# Shaping an antibody interface against a Boletus lectin domain

The target was a ricin B lectin domain-containing protein from Boletus: MVNFPNIPAQGVQFRLRARDSEYVIYSRTQNDPLVWHYNGPPYNDQIFTLIYGTGPRLNLYAIKSVPNGRVLYSRYTAEPNVGNIGGDGTYNDNWFQFIQDDNDPNSFRIYSLASDSVLYSRTTQDPQFGNYTGAKYNDQLWHFEIVSGQ

The starting binder was an antibody Fv: VH: QVQLVQSGAEVKKPGSSVKVSCKASGGTLSNSKISWVRQAPGQGLEWMGGIRLIYDIANYAQKFQGRVTITADESTSTAYMELSSLRSEDTAVYYCARTGREQDNYSSKTRVYLDIWGQGTTVTVSS VL: QSALTQPASVSASPGQSITISCTGTSSDVLGRNPVSWYQQHPGKAPKLLIFDDSERASGVSHRFSGSKSGNTASLTISGLQAEDEADYYCASFGPNNESVFGTGTKVTVL

Predicted complex (target, then binder):
């Protein structure tokens, strides 16, 4: 296992784009589901920055929505399994590790220790977006898409 | 029919280390999480830590942080737990246990439980 | 301190029903996370009875049932039999993917 080396610096804004589906994650405060994937025009609710973990959370990151300030969470015991919540990483399920793929060094999985799961985006079957605990598949691979004009 | 087979009993001196193995028989551990749980004589079950094999990511109970190292060899379907700086209070039976099948596919319900347990490894720490 | 508290012992006569409680110190522990129950006979490894709060493991008698309300989970053994004499543990997986076991309950069949 290797941490992804090209993590955006603090303050850098980015979209999270799935490598294979090409959908981006959005995070909003109205109209369920609050967090999902989307394949359409760029909107501001697709833009995130990272909160860098410290101490016991070294090499972990919270994924914070720029327009609304909420951070993503990943859990397995209640729906929605992937969502957003206020605060700057108050809960352990707000913290993610970006794991470089063994076969594609430019791609990473978004892993949550708390839910022991990775995020995925696919177009072939429902549910098309969520978290998953199990085998490695290519629809779990993501890129940071940096927003220009920072 | 996956079985978890642990290494044999050990007698250790205080200050030394012990490494217990846990090998899958009749199957593989590749998509599994393996937990380590100990039980001192007359005492309850105490979770020490676990490892997700395909990511090689271990986590530990705070009590054992710094003294326990959990590793795995996916190619041999074997997990290991090493406990260092042994004290008499570390005398216990050490179990490994597999997390149950979590999701077969993205549609399956996520479940978390310890469905298969090893037979236990007795570690005795005596001066 | 332990996150899950159980009574130290429970006893009843054959044929009676007993209920073992498992209470967390925080509603986030049990309210957000599934509870499992384990049976352990002396000298043997624990055996899974109940997972995901109320689901019976394969081969487990319908005399065992689990439930959860708020921060309290319960294991009920109906029609108590001699072979039910054992130690019973609840467990939960906390928000850090960490297992926490209850303090354990010794069941005695009178």
């Amino acid at each position: 296992m290797v941490n992804f080396p090209n993590i955006p610096a603090q303050g850098v804004q980015f979209r999270l784009r799935a490598r294979d589906s090409e959908y981006v994650i959005y995070s909003r405060t109205q109209n369920d589901p609050l967090v999902w994937h989307y394949n359409g025009p760029p909107y501001n609710d697709q833009i995130f920055t990272l909160i860098y973990g410290t101490g016991p959370r070294l090499n972990l990151y919270a994924i914070k929505s720029v327009p609304n300030g909420r951070v993503l969470y990943s859990r397995y015991t209640a729906e929605p399994n992937v969502g957003n919540i206020g605060g700057d990483g108050t809960y352990n399920d707000n913290w993610f590790q970006f794991i470089q793929d063994d076969n594609d060094p430019n791609s990473f999985r978004i892993y949550s220790l708390a839910s022991d799961s990775v995020l995925y985006s696919r177009t072939t079957q429902d549910p098309q977006f969520g978290n998953y605990t199990g085998a490695k598949y290519n629809d779990q691979l993501w890129h940071f898409e940096i927003v220009s004009g920072q | 029919q996956v079985q978890l087979v642990q290494s044999g009993a050990e007698v250790k001196k205080p200050g030394s280390s012990v490494k217990v193995s846990c090998k899958a028989s009749g199957g593989t551990l590749s998509n599994s999480k393996i937990s380590w749980v100990r039980q001192a004589p007359g005492q309850g079950l105490e979770w020490m830590g676990g490892i997700r094999l395909i990511y090689d990511i271990a986590n530990y109970a705070q009590k054992f942080q710094g003294r326990v190292t959990i590793t795995a060899d996916e190619s041999t379907s074997t997990a290991y737990m090493e406990l260092s700086s042994l004290r008499s209070e570390d005398t216990a039976v050490y179990y490994c246990a597999r997390t149950g099948r979590e999701q077969d596919n993205y549609s399956s319900k996520t479940r978390v439980y310890l469905d298969i347990w090893g037979q236990g490894t007795t570690v005795t720490v005596s001066s | 301190q332990s996150a899950l508290t159980q009574p130290a012992s429970v006893s009843a006569s054959p044929g009676q029903s007993i209920t073992i409680s498992c209470t967390g110190t925080s509603s986030d522990v049990l309210g957000r996370n599934p509870v499992s129950w384990y049976q352990q006979h002396p000298g043997k490894a624990p055996k899974l009875l109940i997972f995901d709060d109320s689901e019976r493991a394969s081969g487990v008698s319908h005399r065992f049932s689990g439930s959860k309300s708020g921060n309290t989970a319960s294991l009920t053994i109906s029609g108590l039999q001699a072979e039910d004499e054992a130690d019973y543990y609840c467990a939960s997986f906390g928000p850090n993917n960490e297992s926490v076991f209850g303090t354990g309950t010794k069941v005695t069949v009178l």

Binder residues are marked HC (heavy chain) or LC (light chain), and unmarked residues belong to the target. Numbering runs sequentially along each chain and follows no antibody scheme. All structures and binding outcomes were computational predictions, not experimental measurements.

In the starting model, HC loop CDR-H2 lay against a largely hydrophobic target patch formed by Ile99, Tyr111 and Val118, bordered by Asp116 and Lys136. CDR-H3 reached a tyrosine-rich surface around Tyr120, Tyr132 and Tyr137. The LC loops met Thr77, Asn92 and Ala114, and both chains touched Tyr76.

## CDR-H2 and its neighboring loops

Design 1 carried HC I54V + Q103K. HC Ile54 had rested against target Lys136, while HC Gln103 had lain on Tyr132 and hydrogen-bonded to the Thr133 backbone. Our calculations indicated that the pair strongly disfavored complex formation relative to the start. No reliable pose emerged, so lost packing from the shorter valine and a disturbed hydrogen bond remained only possible causes.

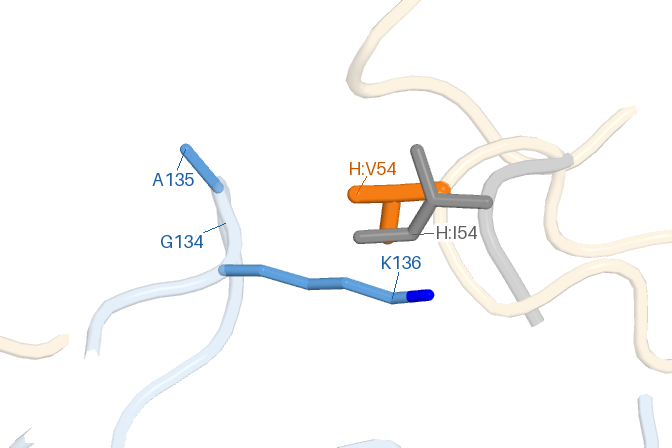
HC I54V is shown beside target Gly134, Ala135 and Lys136, with the old side chain gray, the new one orange and target residues blue. Each close-up shows one of several predicted models, with close polar atoms joined by dashes; the text follows the consensus of the predictions, so the two can differ.

Design 2, HC I54E + V112F, changed the same neighbor of Lys136 along with a valine that had touched target Tyr76. Predicted binding was far worse than that of the start, and the binder could not be placed with confidence. Glutamate can pair with lysine, but it may have been a poor substitute for nonpolar contact along the lysine's carbon chain.

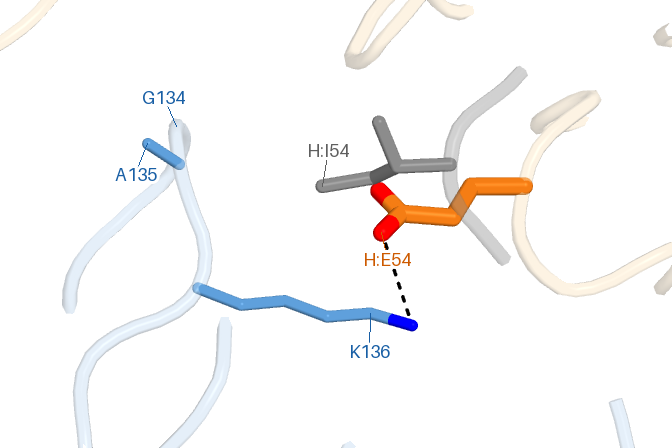
HC I54E is shown with target Gly134, Ala135 and Lys136.

Design 3 combined HC Y55F + LC N97P. HC Tyr55 had nestled among target Ile99, Tyr111, Val118 and Lys136, and LC Asn97 had touched Ala114 and Asp116. The variant showed sharply reduced computed binding, with an uncertain geometry. Either the missing hydroxyl or proline's restriction of the loop backbone could have been responsible.

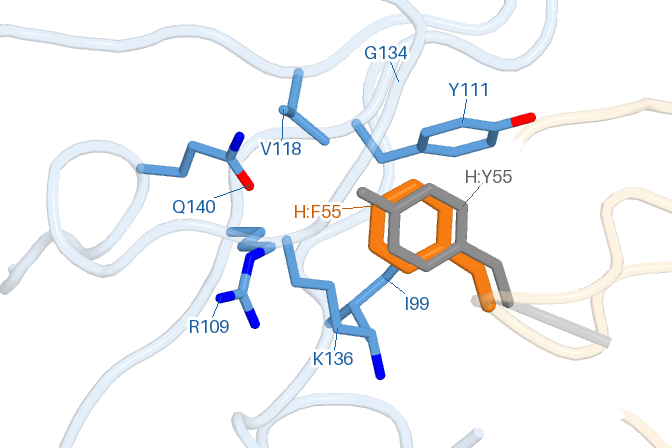
HC Y55F is shown among target Ile99, Arg109, Tyr111, Val118 and Lys136.

## CDR-L3 and CDR-H3

Design 4 introduced LC F93Y + N96L + N97D. LC Phe93 had grazed target Tyr76, LC Asn96 had hydrogen-bonded to Asn92, and LC Asn97 had adjoined Ala114 and Asp116. The calculations indicated that these edits greatly disfavored the complex. No dependable contacts could be read, but leucine cannot form a side-chain hydrogen bond, and the new aspartate may have been repelled by Asp116.

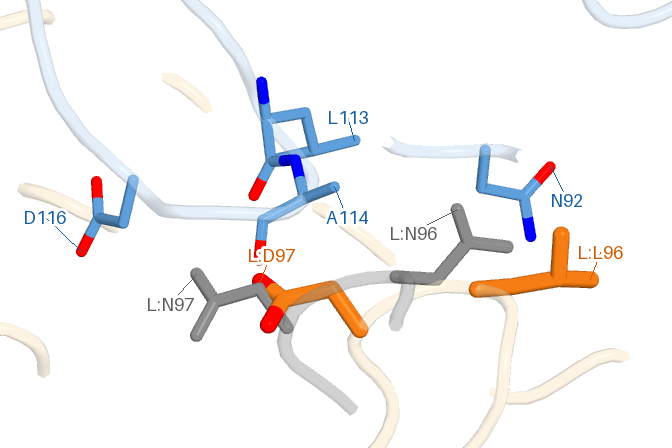
LC N96L + N97D, overlaid on the earlier pose, is shown with target Asn92, Leu113, Ala114 and Asp116.

Design 5 was HC Q103N + Y106L. HC Gln103 had engaged target Tyr132 and Thr133. HC Tyr106 had fitted against Tyr120, Arg122, Tyr132, Tyr137 and Asp139, hydrogen-bonding to Asp139 and Gln140. Binding was predicted to fall far below that of the start, and no convincing arrangement was found. Both replacements were shorter and plausibly failed to reach their partners.

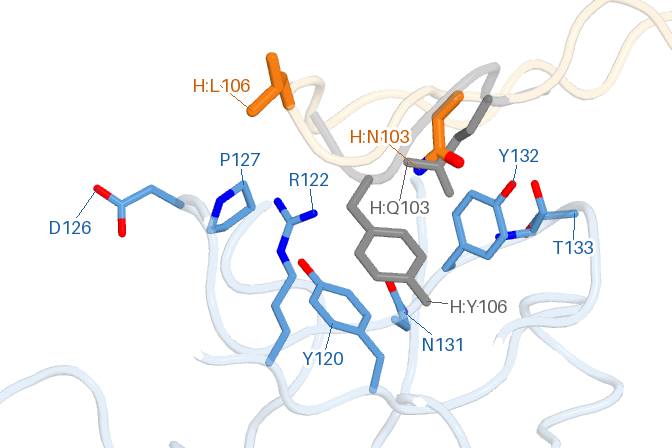
HC Q103N + Y106L, overlaid on the earlier pose, is shown with target Tyr120, Arg122, Tyr132 and Thr133.

Design 6 carried HC T110D + LC N96Q + LC N97F. The threonine had touched target Tyr76, and the asparagines had met Asn92, Ala114 and Asp116. This variant showed much weaker modelled binding. Its placement was too uncertain for contacts to explain the loss.

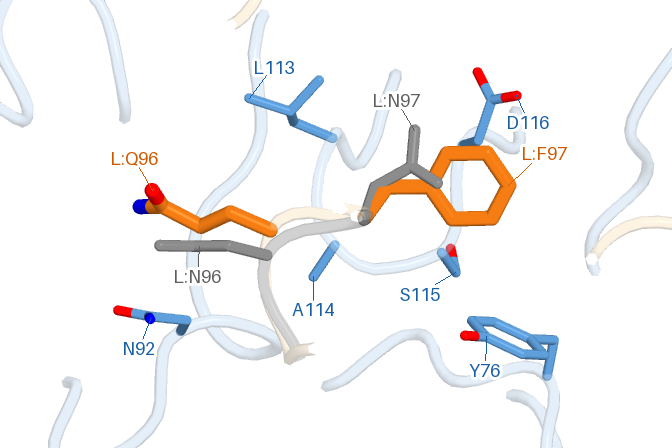
LC N96Q + N97F is shown near target Asn92, Leu113, Ala114 and Asp116.

## The surface around Leu113 and Asp116

Design 7 joined HC R52N + HC Q103W + LC R32D. HC Arg52 had formed a salt bridge with target Asp116, and HC Gln103 had bonded to the Thr133 backbone. LC Arg32 had sat near the like-charged Arg75, its backbone hydrogen-bonded to Thr77. Our calculations indicated that the combination disfavored complex formation, and they gave no trustworthy pose. Any relief of repulsion near Arg75 was apparently outweighed, and the start remained the best design so far.

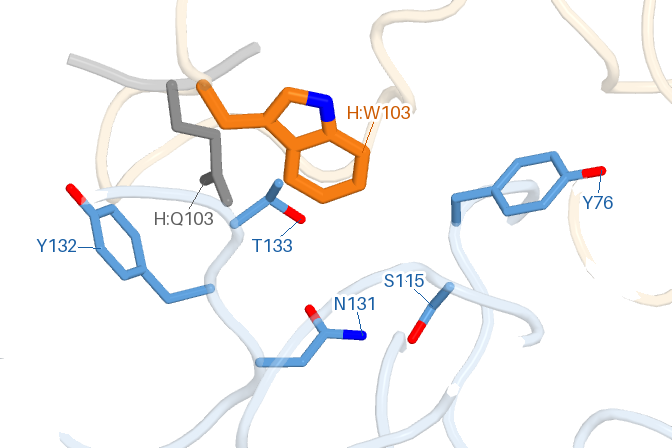
HC Q103W is shown with target Tyr76, Asn131, Tyr132 and Thr133.

Design 8 paired HC N59R + LC N97L. The HC asparagine had touched target Leu113, and the LC asparagine Ala114 and Asp116. Predicted binding was far better than that of the start, and both edits were carried forward.

HC Arg59 kept the Leu113 contact and hydrogen-bonded to the Pro56 backbone, while LC Leu97 settled against Asn92. Elsewhere, HC Arg101 and HC Gln103 gained contacts with Tyr76, LC Asp28 met Tyr91, and HC Asn31 left Ala135. Arginine's reach and leucine's nonpolar surface may together have seated the Fv better, although their shares could not be separated.

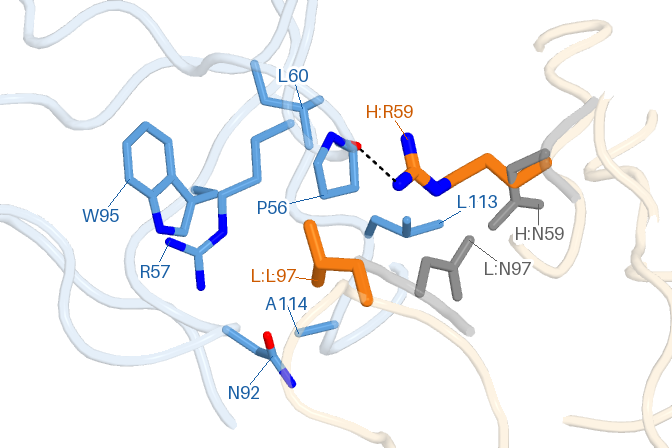
HC N59R + LC N97L is shown with target Pro56, Asn92, Leu113 and Ala114, with the old binder overlaid on the new pose.

## The tyrosine-rich surface

Design 9 added HC R59K + HC Y106F + LC G94E to design 8. HC Arg59 had hydrogen-bonded to target Pro56, HC Tyr106 to Asp139 and Gln140, and the LC Gly94 backbone to Asn92. The variant showed greatly reduced predicted binding and lacked a well-defined pose. Even conservative edits can remove polar contacts: phenylalanine lacks tyrosine's hydroxyl, and lysine is shorter than arginine. Replacing glycine might also have strained CDR-L3.

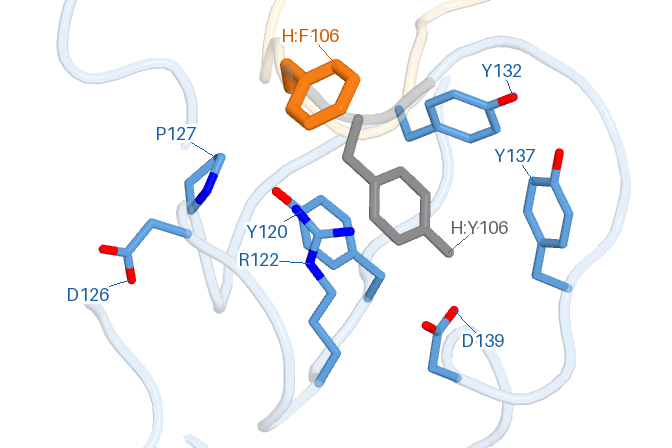
HC Y106F, overlaid on the earlier pose, is shown with target Tyr120, Arg122, Tyr132, Tyr137 and Asp139.

Design 10 comprised HC K33F + HC Y106H + LC D52E. HC Lys33 had only brushed target Asp116, and LC Asp52 Tyr76, whereas HC Tyr106 had been extensively engaged. The calculations indicated that this set strongly disfavored association. HC His106 held no stable contact, the other new residues remained peripheral, and contacts at Tyr76 and Asn92 shifted. Loss of the tyrosine's interactions was the likeliest cause, though it was not isolated.

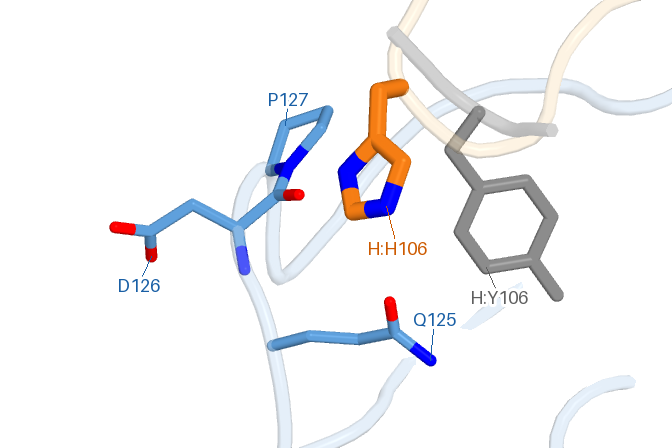
HC Y106H is shown near target Gln125, Asp126 and Pro127, with the old binder overlaid on the new pose.

## Contacts at Tyr76 and Tyr111

Design 11 was HC Y55F + R59N + R101L. HC Tyr55 had covered the patch around target Tyr111, HC Arg59 had met Pro56 and Leu113, and HC Arg101 had spanned Tyr76 and Thr133. Computed binding was worse than that of the best design so far. HC Phe55 retained most of the packing, but HC Asn59 lost Pro56 and HC Leu101 lost Tyr76. HC Gln103 also loosened its hold, suggesting a cost spread across several sites.

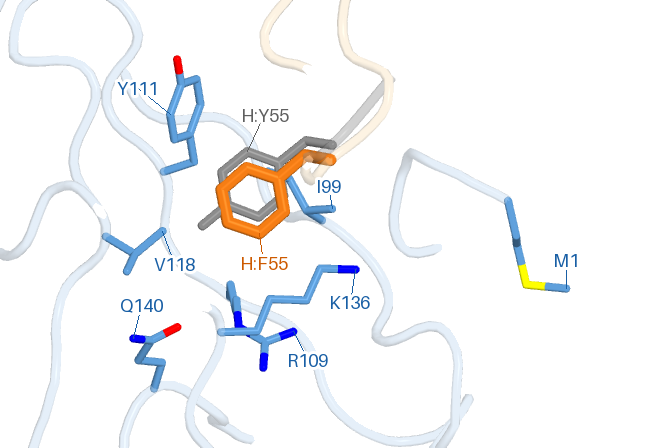
HC Y55F is shown with target Met1, Ile99, Arg109, Tyr111, Val118 and Lys136.

Design 12, HC R101H + LC F93L, replaced the arginine beside target Tyr76 and Thr133 and a phenylalanine resting on Ala114. The variant showed essentially unchanged predicted binding, so design 8 was retained. HC His101 merely skimmed its partners, and LC Leu93 still touched Ala114. New contacts from HC Ser107 to the Asp126 backbone and from HC Arg111 to Tyr76 may have compensated.

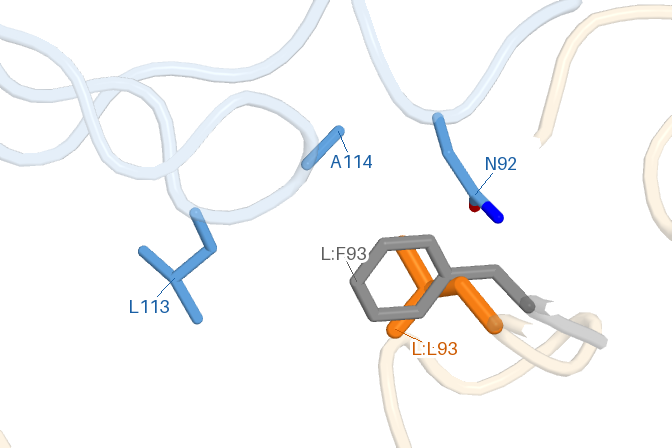
LC F93L is shown beside target Asn92, Leu113 and Ala114.

Design 13 introduced HC R52V + R101H + S107D. HC Arg52 had paired with target Asp116, HC Arg101 had touched Tyr76 and Thr133, and HC Ser107 had grazed Asp126 and Pro127. Our calculations indicated that these edits favored complex formation, making this the best design so far, and all were kept.

HC Val52 gave up the salt bridge and lay against Tyr111. HC His101 and HC Arg111 contacted Tyr76, while HC Asp107 stayed marginal. An exposed salt bridge often contributes little because both charges must shed water, so nonpolar contact with Tyr111 may have been a worthwhile exchange. The accompanying edits could also have contributed.

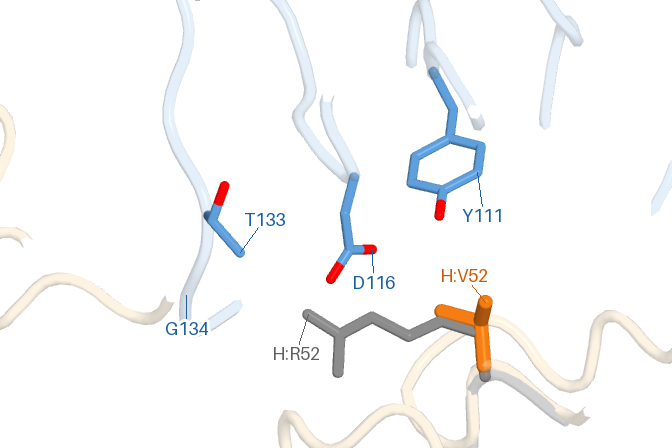
HC R52V is shown with target Tyr111, Asp116, Thr133 and Gly134.

## The LC edge and the Tyr132 to Gln140 segment

Design 14 applied HC H101R + HC N105S + LC L97N to design 13. HC His101 had touched target Tyr76, HC Asn105 had brushed Tyr132, and LC Leu97 had lain against Asn92, Leu113 and Ala114. Expected binding was worse than that of the best design so far. HC Arg101 regained Thr133, and HC Ser105 remained peripheral. LC Asn97 made a backbone hydrogen bond to Asn92, but both it and LC Phe93 lost Ala114, consistent with a preference for nonpolar packing there.

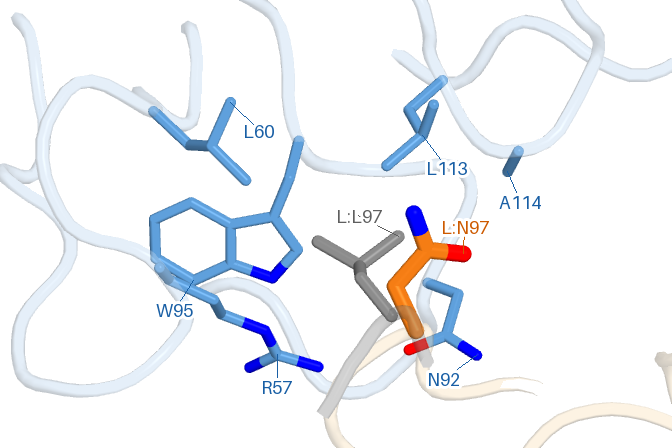
LC L97N is shown among target Leu60, Asn92, Trp95, Leu113 and Ala114.

Design 15 carried HC I54L + HC E102Y + LC N96V. HC Ile54 had met target Ala135 and Lys136, with a backbone hydrogen bond to the latter. HC Glu102 had skimmed Thr133, and LC Asn96 had touched Pro56. The variant showed much poorer computed binding. With no credible pose, the cause remained unresolved.

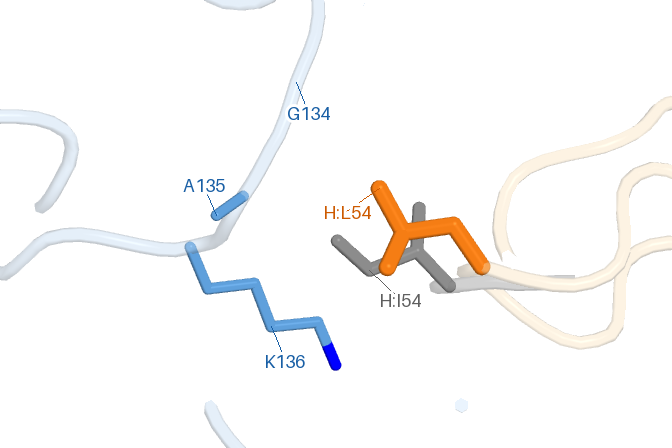
HC I54L is shown beside target Gly134, Ala135 and Lys136.

Design 16, HC R59N + Q103Y, replaced residues that had hydrogen-bonded to the target backbone at Pro56 and Thr133, respectively. The calculations indicated that the pair strongly disfavored complex formation. HC Asn59 kept only Leu113, HC Tyr103 scarcely reached Tyr132 and Thr133, and HC Val52 left Tyr111. The lost backbone bonds had probably helped to position the surrounding loops.

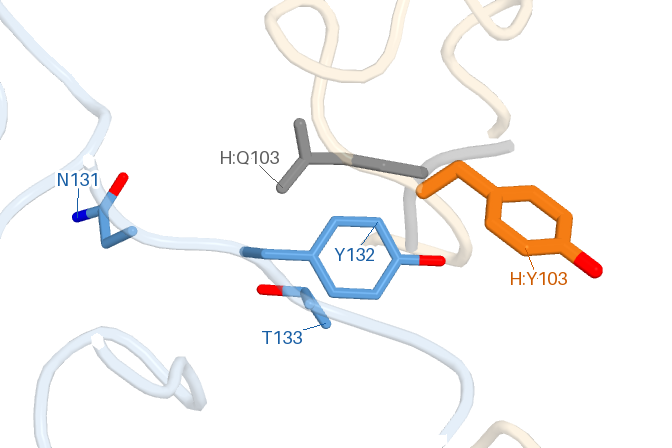
HC Q103Y is shown with target Asn131, Tyr132 and Thr133.

Design 17 was HC D56A + Y106Q. The aspartate had grazed target Val2, and the tyrosine had occupied the surface around Tyr120, Tyr132 and Tyr137. Predicted binding was far worse than that of design 13. Neither new residue maintained contact, and HC Gln103 lost its bonds to Thr133. A polar side chain alone seemed unable to replace the hydroxyl-bearing ring.

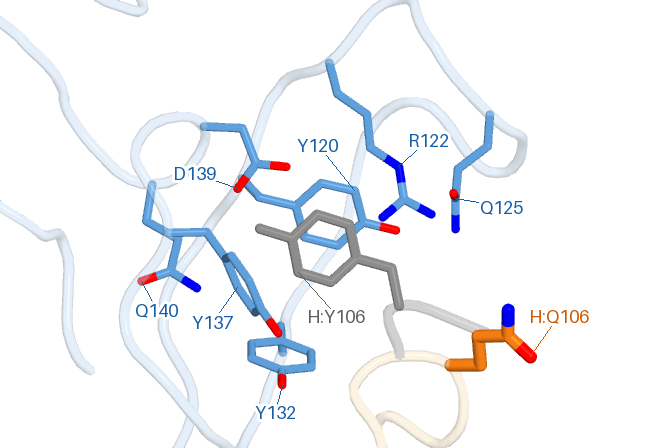
HC Y106Q is shown with target Tyr120, Arg122, Tyr132, Tyr137, Asp139 and Gln140.

## The interface as a whole

Design 13 was the best overall, with predicted binding far better than the start. It carried HC R52V + N59R + R101H + S107D together with LC N97L: VH: QVQLVQSGAEVKKPGSSVKVSCKASGGTLSNSKISWVRQAPGQGLEWMGGIVLIYDIARYAQKFQGRVTITADESTSTAYMELSSLRSEDTAVYYCARTGHEQDNYDSKTRVYLDIWGQGTTVTVSS VL: QSALTQPASVSASPGQSITISCTGTSSDVLGRNPVSWYQQHPGKAPKLLIFDDSERASGVSHRFSGSKSGNTASLTISGLQAEDEADYYCASFGPNLESVFGTGTKVTVL

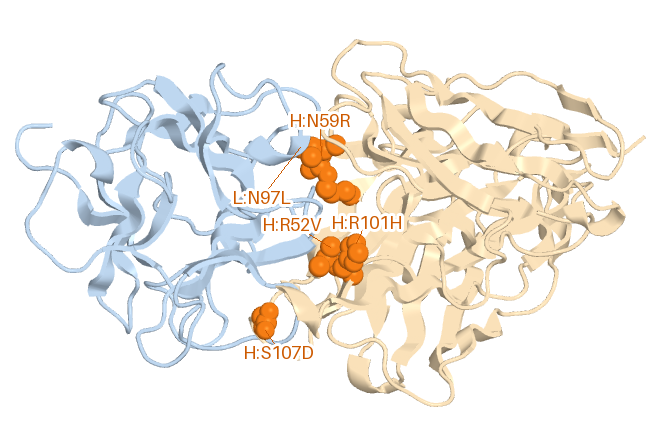
The final complex is shown with the target pale blue, the binder pale orange and the side chains that differ from the start as orange spheres.

Because every design changed several residues, preferences at single positions remained inferences. The predictions favored tyrosine at HC 106, whose ring fitted among the target's tyrosines while the residue hydrogen-bonded to Asp139 and Gln140. They also favored long polar side chains able to reach the target backbone: HC Gln103 at Thr133 and HC Arg59 at Pro56. For packing, they favored HC Val52 and HC Tyr55 around Tyr111, HC Ile54 against Lys136, and LC Leu97 beside Leu113 and Ala114. HC 101 appeared more tolerant, accepting arginine or histidine.

The predictions argued against replacing HC Tyr106, HC Gln103 or HC Ile54, even with close relatives, and against shortening HC Arg59. Designs that removed the HC Tyr55 hydroxyl, replaced LC Asn96, or put proline, aspartate or phenylalanine at LC 97 also fared poorly. Overall, the calculations favored a binder that combined closely fitted nonpolar contacts with well-placed hydrogen bonds, and they did not require the salt bridge to target Asp116.